Mutating an antibody Fv against a spider retrotransposon Pol protein

The target is the retrovirus-related Pol polyprotein from transposon 412 of Trichonephila clavipes, possibly a single domain of it.

Target sequence (residues written without a prefix): MVHKVTTPSTSSLDPWSDESVRKDQLADPEIKPIIEFKESSGEKPSWQDIAPFYPTTKRYWALWDSLHLRNGVLYRKWESDGGKTFKWQLIPPKDKSFNSP

Starting Fv (heavy chain H: and light chain L:, each numbered sequentially): VH: EVQLQESGPSLVKPSQTLSLTCSVTGDSVSKRFWSWIRKFPGNKLEYMGYISNEGGATYHPSLKSRISITRDTSKNQYYLQLNSVTTEDTATYYCARKLADYWGQGTSVTVSS VL: DIVLTQSPATLSVTPGDSVSLSCRASQSLLISLHWYQQKSHESPRLLIKYAKVLDSGIPSRFSGSGSGTDFTLSINSVETEDFGMYFCQQTQDFPYTFGGGTKLEIK

Predicted complex (target, then binder):
């Protein structure tokens, strides 16, 4: 992970770094439970376990098999071009720091 | 069935290093996040830190200067090292899967001269 | 750090009584509050996750409620095996923290 230093060789500020994106995702209450279930058991929660969560969380739950943690960051693996290629789509948090262009 | 088992010394002298092992069966150390938690006399629990499925560790800020959590995926084990212990580190130490849905049996460690 | 305050510290009851244990947070946890039981000479056991979701295998006499800063664990008709320590834990912000516990004991 990059860090900010006022001296040259190790200084980096990157709001899109894996560490920064993970922090923003974990600050999003709709995403956080999905990450934590993947960190723990890794198995799709039952409907009974997920039913009390937000509607957006339940939509991610429905996509469970396509969601993966990569360096602690939640992505959706998506097939494109009729299964010829795969793309990793970041699950966007709504935290202000992530939305910085 | 996921099972965790702590092992290590029950007595450590002040200023020495406490080293504990967690052996995991029924799950893979490389696939999940894993924690160390301790319980002091008087029933106070402290979350010491965790290690990720990729080997990066996160530590309680008060312990960061003297704690290390590492793993050996070939042995399916992860480890706690706590340097420069004092009597205030006397506690029962637990390993646990993150979100603490599985706990080891705990190992009692006394720091005493 | 988020401080969790559990009350009462000790609760003395007769089997068959229904009880409620309180956990109050110093700042909002949303729903990231979990409850554990620890009986004498045993490891903690997860009872309830995310304030109100019963963990697998936990008897239905246990239930959780609350959100934000005020959370309650309820036990409907306490059984003799329920006596022991109960802890709440927050996972909203690292470092994760535990409450000081409530001892449930026989009257």
């Amino acid at each position: 992970m990059v860090h900010k230093v006022t001296t040259p060789s190790t200084s980096s500020l990157d709001p899109w770094s894996d560490e920064s994106v993970r922090k923003d995702q974990l600050a999003d209450p709709e995403i956080k439970p999905i990450i934590e279930f993947k960190e723990s058991s890794g198995e799709k929660p039952s409907w009974q376990d997920i039913a009390p969560f937000y509607p957006t969380t339940k939509r991610y739950w429905a996509l469970w098999d396509s969601l993966h943690l990569r360096n602690g960051v939640l992505y959706r693996k998506w097939e494109s071009d009729g299964g010829k290629t795969f793309k990793w789509q970041l699950i966007p948090p709504k935290d202000k720091s992530f939305n910085s262009p | 069935e996921v099972q965790l088992q702590e092992s290590g010394p029950s007595l450590v002298k002040p200023s020495q290093t406490l080293s504990l092992t967690c052996s995991v069966t029924g799950d893979s150390v490389s696939k999940r996040f894993w924690s160390w938690i301790r319980k002091f006399p008087g029933n106070k629990l402290e979350y010491m830190g965790y290690i990720s499925n990729e080997g990066g560790a996160t530590y309680h800020p008060s312990l960061k200067s003297r704690i290390s959590i590492t793993r050996d995926t070939s042995k399916n084990q992860y480890y706690l090292q706590l340097n420069s212990v004092t009597t205030e580190d006397t506690a029962t130490y637990y390993c646990a899967r993150k979100l603490a849905d599985y706990w080891g049996q705990g190992t009692s460690v006394t720091v005493s001269s | 750090d988020i401080v969790l305050t559990q009350s009462p510290a000790t609760l003395s009851v007769t089997p068959g009584d229904s009880v409620s244990l309180s956990c109050r947070a110093s700042q909002s946890l949303l729903i990231s509050l979990h409850w554990y039981q620890q009986k004498s000479h045993e490891s903690p056991r997860l009872l309830i996750k995310y304030a109100k979701v019963l963990d697998s295998g936990i008897p239905s006499r246990f239930s959780g409620s609350g959100s934000g800063t005020d959370f309650t664990l309820s036990i409907n008709s306490v059984e003799t095996e329920d006596f022991g320590m109960y802890f709440c834990q927050q996972t909203q912000d690292f470092p994760y923290t535990f409450g000081g516990g409530t001892k449930l004991e026989i009257k």

All structures and effects on binding described here are computed, not measured.

Step 1. What happens when H:F33M in CDR-H1, L:Y50Q in CDR-L2 and L:T91N in CDR-L3 are made together?

Prediction: Affinity is far lower, and the variant cannot be placed reliably on the target. In the parent sequence, here the starting Fv, H:F33 rests against target E39 and shares a backbone hydrogen bond with it. L:Y50 lies against P33, F37 and F53 and hydrogen bonds to E36, while the backbone of L:T91 bonds to K32. Removing both aromatic rings plausibly costs much packing, but the mutations cannot be judged separately.

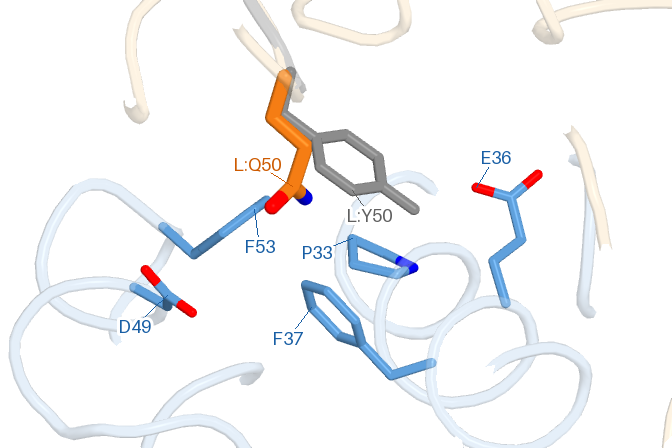
L:Y50Q is overlaid on the parent pose near P33, E36, F37, D49 and F53, with the old side chain gray, the new one orange and target residues blue. In every panel, a dashed line is a polar contact in that particular model; only those that persist from model to model count as bonds in the text.

Step 2. How does the Fv respond to H:F33N with H:R97K in CDR-H3 and L:I31V in CDR-L1?

Prediction: This combination comes out far behind, with no dependable model of the complex. H:R97 lies against target S40 and S41 in the parent, and L:I31 against F53. Lysine keeps arginine's charge but lacks its flat guanidinium group, valine is shorter than isoleucine, and asparagine replaces the ring beside E39 with a small amide. Any of these could loosen the fit.

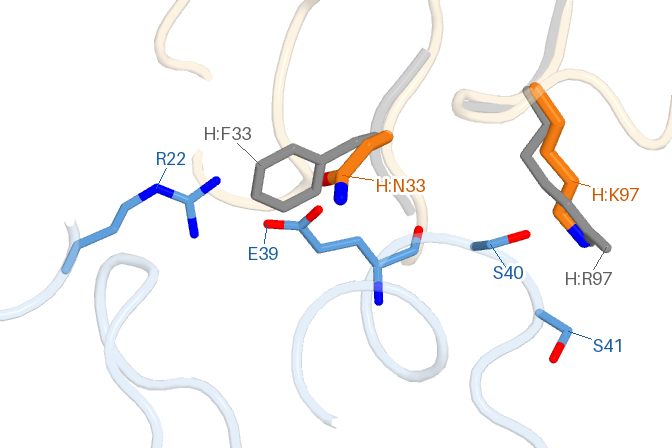
H:F33N and H:R97K are overlaid on the parent pose beside target R22, E39, S40 and S41.

Step 3. What does H:R32S, in CDR-H1, do by itself?

Prediction: The variant is predicted to bind much more weakly, and its position on the target is uncertain. H:R32 hydrogen bonds to the backbone of S40 and S41, where a target helix gives way to a loop, and rests against S41. Arginine is well suited to reaching exposed backbone carbonyls, and serine is probably too short to do so.

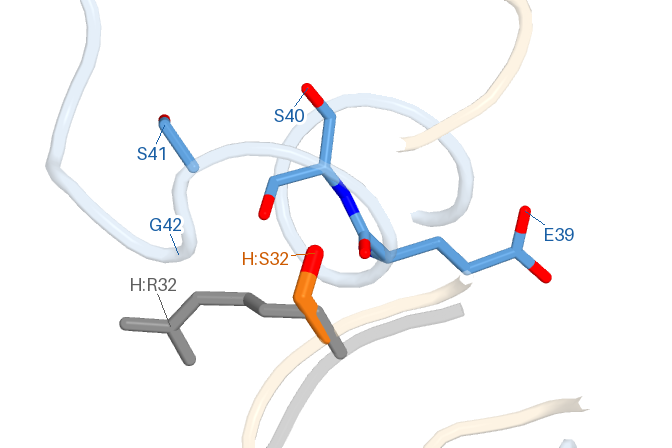
H:R32S is superimposed on the parent pose with target E39, S40, S41 and G42.

Step 4. What follows from combining L:Y50K, L:V53H and L:T91I?

Prediction: The set is computed to be strongly unfavorable, yielding no trustworthy pose. Lysine might pair with E36, but it cannot offer the flat face that L:Y50 presents to P33, F37 and F53. The other mutations alter L:V53, which touches D49, and L:T91, whose backbone bonds to K32. Losing the tyrosine is a plausible cause, though it is not isolated.

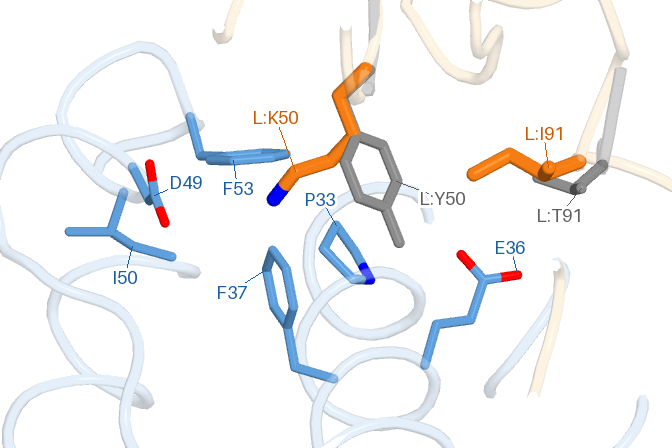
L:Y50K and L:T91I are overlaid on the parent pose among target P33, E36, F37, D49, I50 and F53.

Step 5. What is the effect of H:F33G alone?

Prediction: Affinity falls steeply, and no binding mode is well supported. Glycine could in principle keep the backbone hydrogen bond to E39, but it has no side chain to lay against that residue. It also makes the loop more flexible, which may undermine the bond.

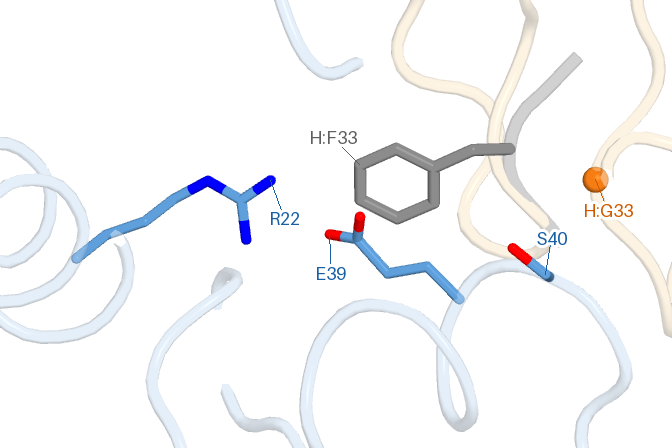
H:F33G is shown with target R22, E39 and S40.

Step 6. And what is the effect of H:F33I?

Prediction: Isoleucine is also expected to hurt badly, again without a reliable pose. It is hydrophobic, but branches close to the backbone and has no flat face. Taken with the glycine result, this suggests that the site beside E39 depends on the size and shape of phenylalanine, and that hydrophobicity alone is not enough.

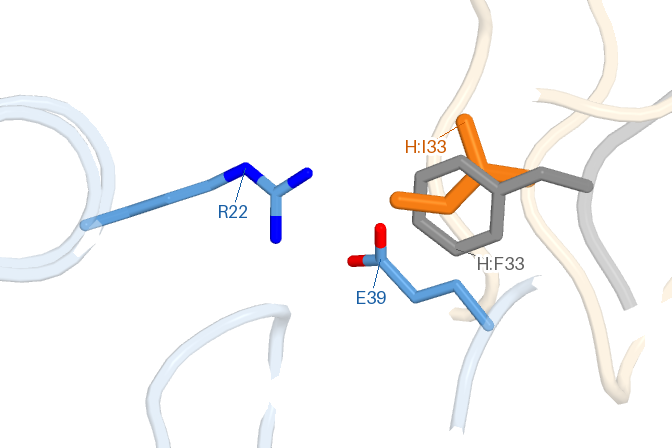
H:F33I is shown next to target R22 and E39.

Step 7. How does L:I31Y, in CDR-L1, compare with the parent?

Prediction: It is predicted to bind more tightly. Isoleucine touches only F53, whereas tyrosine lies against P29, P33 and F53 and hydrogen bonds to the backbone of P29. Aromatic rings fit well against prolines, and the hydroxyl adds a polar anchor, which probably outweighs L:Y50 giving up its own contact with P33. L:I31Y enters the parent sequence.

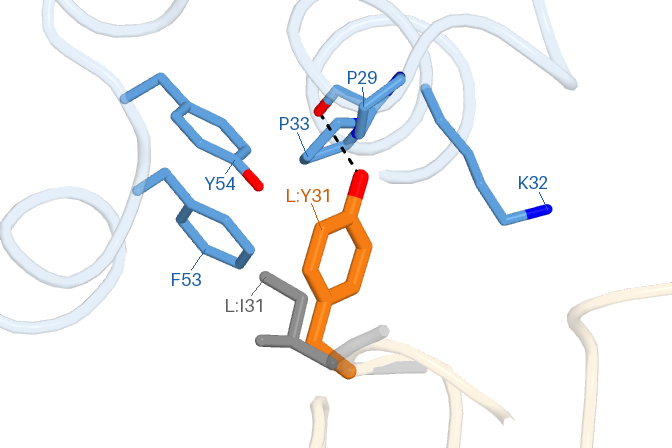
L:I31Y is shown among target P29, K32, P33, F53 and Y54.

Step 8. What happens with H:R32S, H:L99M in CDR-H3 and L:S32N in CDR-L1?

Prediction: The trio falls far behind the parent, and its placement is unresolved. The arginine that bonds to the backbone of S40 and S41 is gone. H:L99, which rests on S40, becomes a more flexible methionine, and L:S32, which only grazes K32, becomes a longer amide. Step 3 makes the arginine a suspect, but the other mutations may contribute.

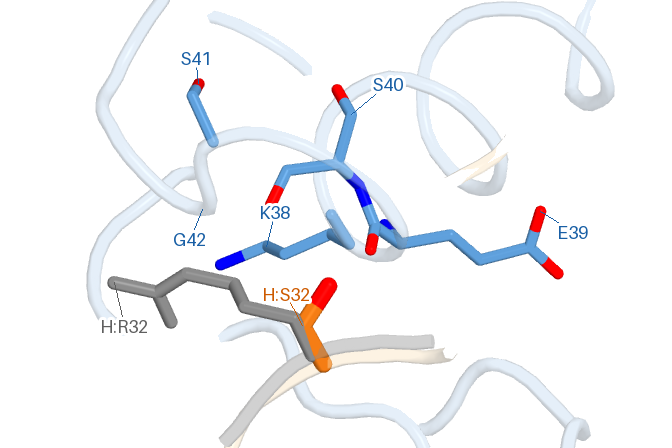
H:R32S is overlaid on the parent pose near target K38, E39, S40, S41 and G42.

Step 9. What does the framework mutation L:K49W do?

Prediction: Affinity is much lower, with no convincing arrangement of the complex. Although it lies outside the CDRs, L:K49 forms a salt bridge with target D49. Tryptophan removes the positive charge and puts a bulky ring beside the carboxylate, so lost charge pairing and crowding are both likely explanations.

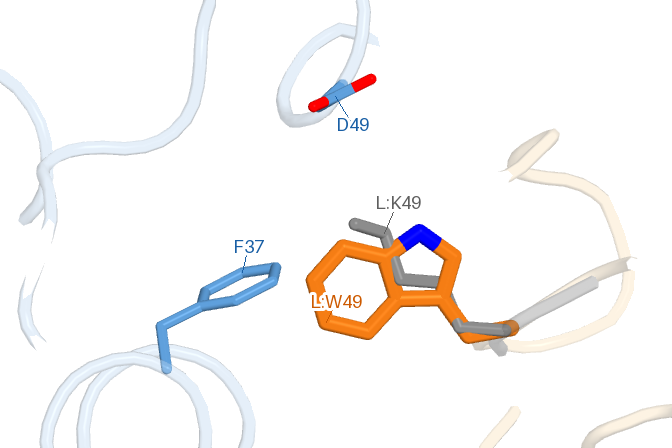
L:K49W is shown with target F37 and D49.

Step 10. How does L:S32N fare on its own?

Prediction: It is computed to be unfavorable, and the parent keeps its serine. Asparagine sits against K32 where serine only brushes it, though it forms no hydrogen bond there. Elsewhere, H:L99 gains contact with E36 and L:Y31 with Y54. These additions do not explain the decline, and they show that more contact need not mean better predicted binding.

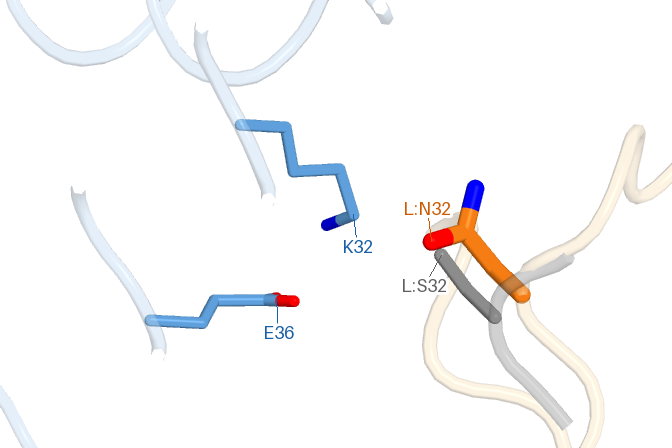
L:S32N is shown beside target K32 and E36.

Step 11. What does H:R32S alone do now that the parent carries L:Y31?

Prediction: Once more the variant is predicted to bind far more weakly, and no pose can be trusted. H:R32 both touches S40 and S41 and bonds to their backbone in this parent. The tyrosine in the light chain apparently cannot make up for losing that hold.

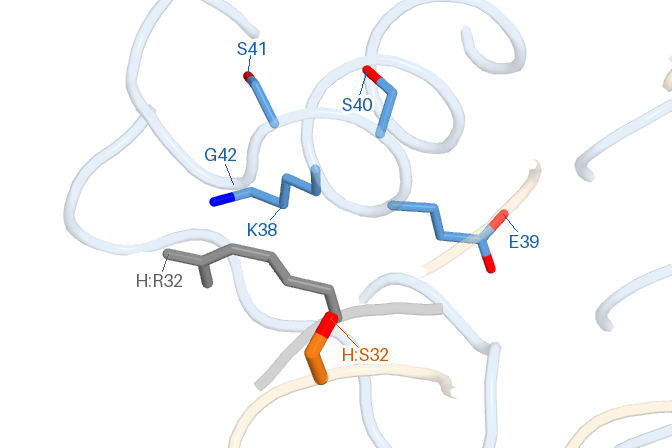
H:R32S is shown with target K38, E39, S40, S41 and G42.

Step 12. What results from H:Y50N, in CDR-H2?

Prediction: This mutation is expected to hurt greatly. H:Y50 hydrogen bonds to target R22, while the shorter asparagine makes no lasting contact with the target. The light chain also shifts its contacts: L:Y31 trades its bond to the P29 backbone for one to the Y54 backbone and leans on Y54, and the backbone of L:Q92 bonds to K32. The tyrosine may therefore help set the orientation of the whole Fv.

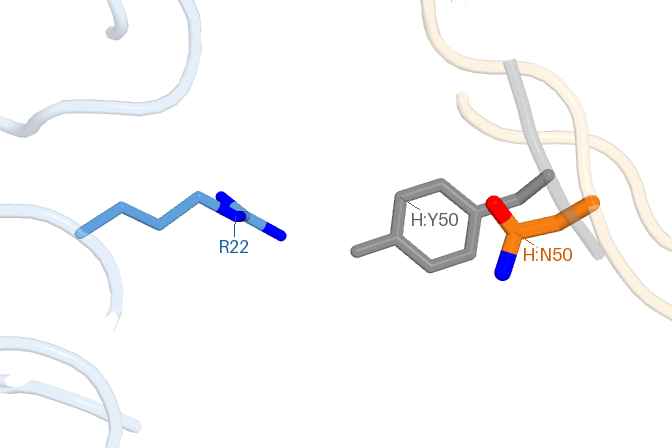
H:Y50N is shown with target R22.

Step 13. What is the effect of L:V53I, in CDR-L2?

Prediction: Isoleucine comes out ahead. Valine touches only D49, while isoleucine keeps that contact and also reaches P52 and F53 in the adjoining target loop. The extra carbon seems to fill space against this nonpolar patch while preserving the branched shape. L:V53I joins L:I31Y in the parent sequence.

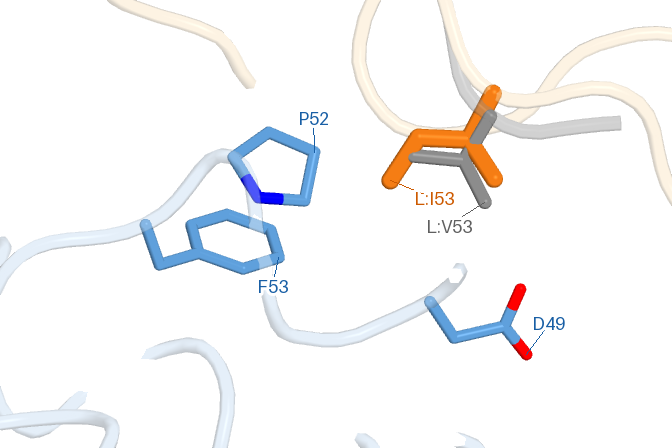
L:V53I is shown against target D49, P52 and F53.

Step 14. What happens when H:R32S and L:S32N are combined with H:A100L in CDR-H3?

Prediction: Affinity is higher, and all three mutations pass into the parent sequence. H:S32 only skims E39, S40 and S41, without arginine's hydrogen bonds, and H:R97 loses touch with S41. In exchange, L:N32 now hydrogen bonds to K32 as well as resting against it, and H:L99 reaches F37. Neither alanine nor leucine at H:100 has a persistent target contact.

H:R32S and L:S32N were each unfavorable alone, so their effects appear to depend on context. H:L100 might reshape CDR-H3 or the way the chains meet, but it is never tested alone, and this parent also carries L:I53. The gain can be credited only to the combination.

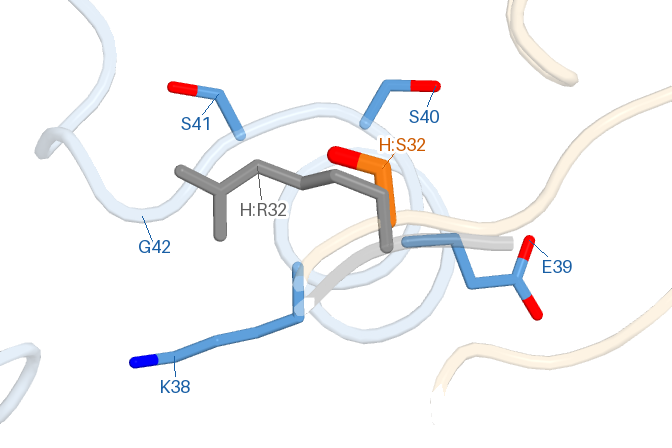
H:R32S is shown alongside target K38, E39, S40, S41 and G42.

Step 15. How does the Fv respond to H:Y50L?

Prediction: Leucine is computed to be highly unfavorable and leaves the binding mode undetermined. It retains some hydrophobic bulk but cannot hydrogen bond to R22. Since polar asparagine also does poorly here, the position probably needs tyrosine's combination of a long, rigid ring and a hydroxyl at its tip.

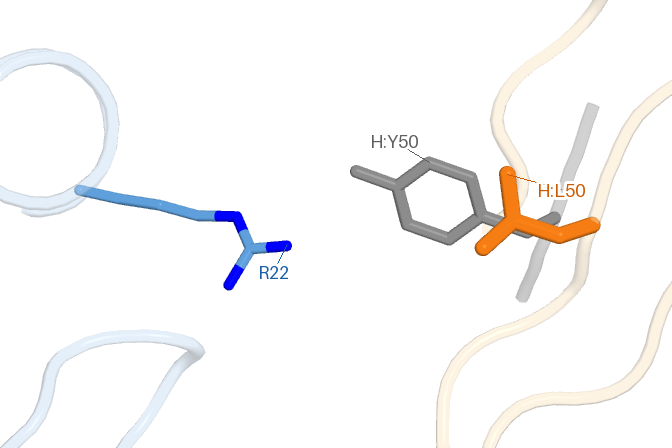
H:Y50L is shown near target R22.

Step 16. What follows from H:K98E in CDR-H3 together with L:Y31L and L:Y50V?

Prediction: The variant is predicted to bind much more weakly, with no credible pose. H:K98 forms a salt bridge with E39, despite lying close to the positive R22. Glutamate might suit R22 but would be expected to repel E39. The light chain meanwhile loses both rings that meet F53, along with their hydrogen bonds to the P29 backbone and E36. The share of each mutation is unknown.

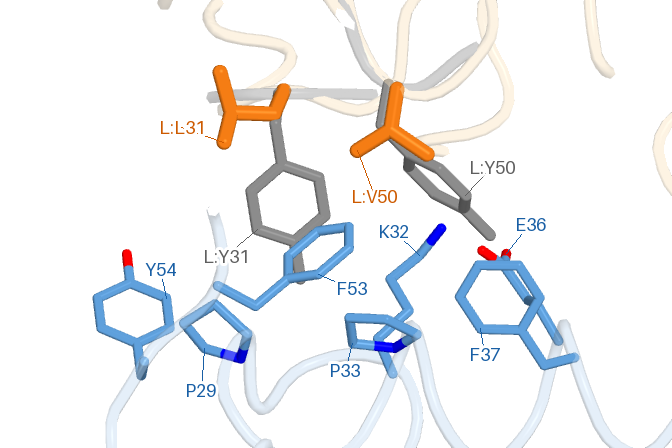
L:Y31L and L:Y50V are overlaid on the parent pose among target P29, K32, P33, E36, F37, F53 and Y54.

Step 17. What does H:R97Q do?

Prediction: Glutamine comes out well behind, and the complex cannot be modelled with any certainty. In this parent, H:R97 rests on S40 and hydrogen bonds to its backbone. Glutamine can donate hydrogen bonds, but it is shorter and uncharged, so it probably cannot hold this helix end as arginine does.

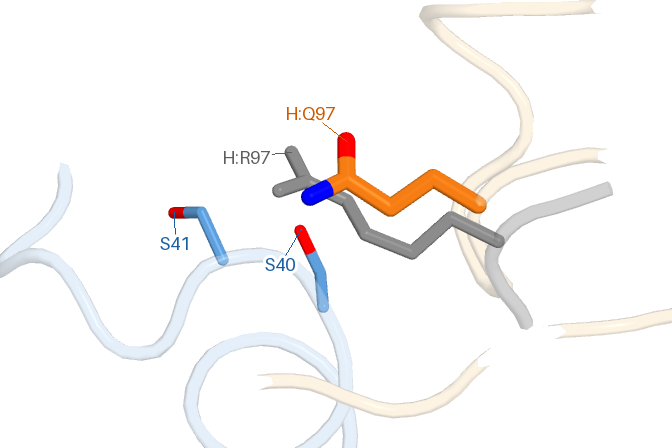
H:R97Q is shown with target S40 and S41.

The best design overall is the one from step 14, carrying H:R32S, H:A100L, L:I31Y, L:S32N and L:V53I. Its predicted affinity is far higher than that of the starting Fv, and its interface is modelled with confidence.

Final Fv: VH: EVQLQESGPSLVKPSQTLSLTCSVTGDSVSKSFWSWIRKFPGNKLEYMGYISNEGGATYHPSLKSRISITRDTSKNQYYLQLNSVTTEDTATYYCARKLLDYWGQGTSVTVSS VL: DIVLTQSPATLSVTPGDSVSLSCRASQSLLYNLHWYQQKSHESPRLLIKYAKILDSGIPSRFSGSGSGTDFTLSINSVETEDFGMYFCQQTQDFPYTFGGGTKLEIK

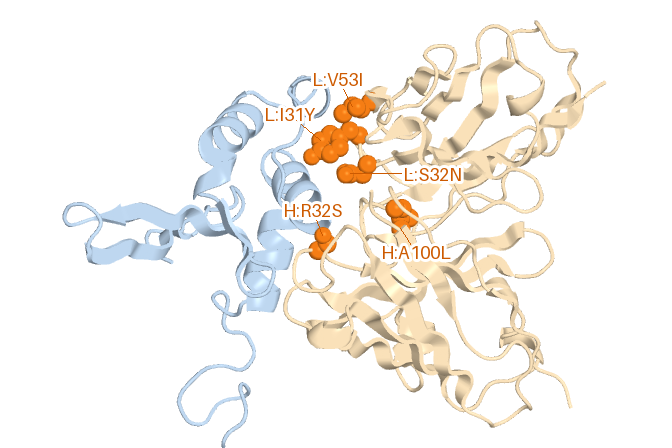
The whole final complex is shown with the target pale blue, the binder pale orange and the side chains that differ from the start as orange spheres.

On the light chain, the predictions favor aromatic and branched side chains against the target patch formed by P29, P33, F37, P52 and F53. Tyrosine at L:31 and isoleucine at L:53 each help on their own. L:Y50 also covers this patch and bonds to E36, although it is only ever replaced alongside other mutations. At the edge, they favor lysine at L:49 to pair with D49.

On the heavy chain, they favor phenylalanine at H:33 against E39, tyrosine at H:50 to reach R22, and arginine at H:97 for the backbone of S40. The modelled interface also uses H:K98 to pair with E39, H:L99 against F37 and S40, and H:E54 to bond to the backbone of N71, though none of these is tested alone.

The predictions disfavor replacing the interface rings with smaller or aliphatic side chains and removing the positive charges at L:49 and H:97. Serine at H:32 and asparagine at L:32 are favored only together, with H:L100 and L:I53 present. In the other settings tried, arginine at H:32 and serine at L:32 are expected to bind better.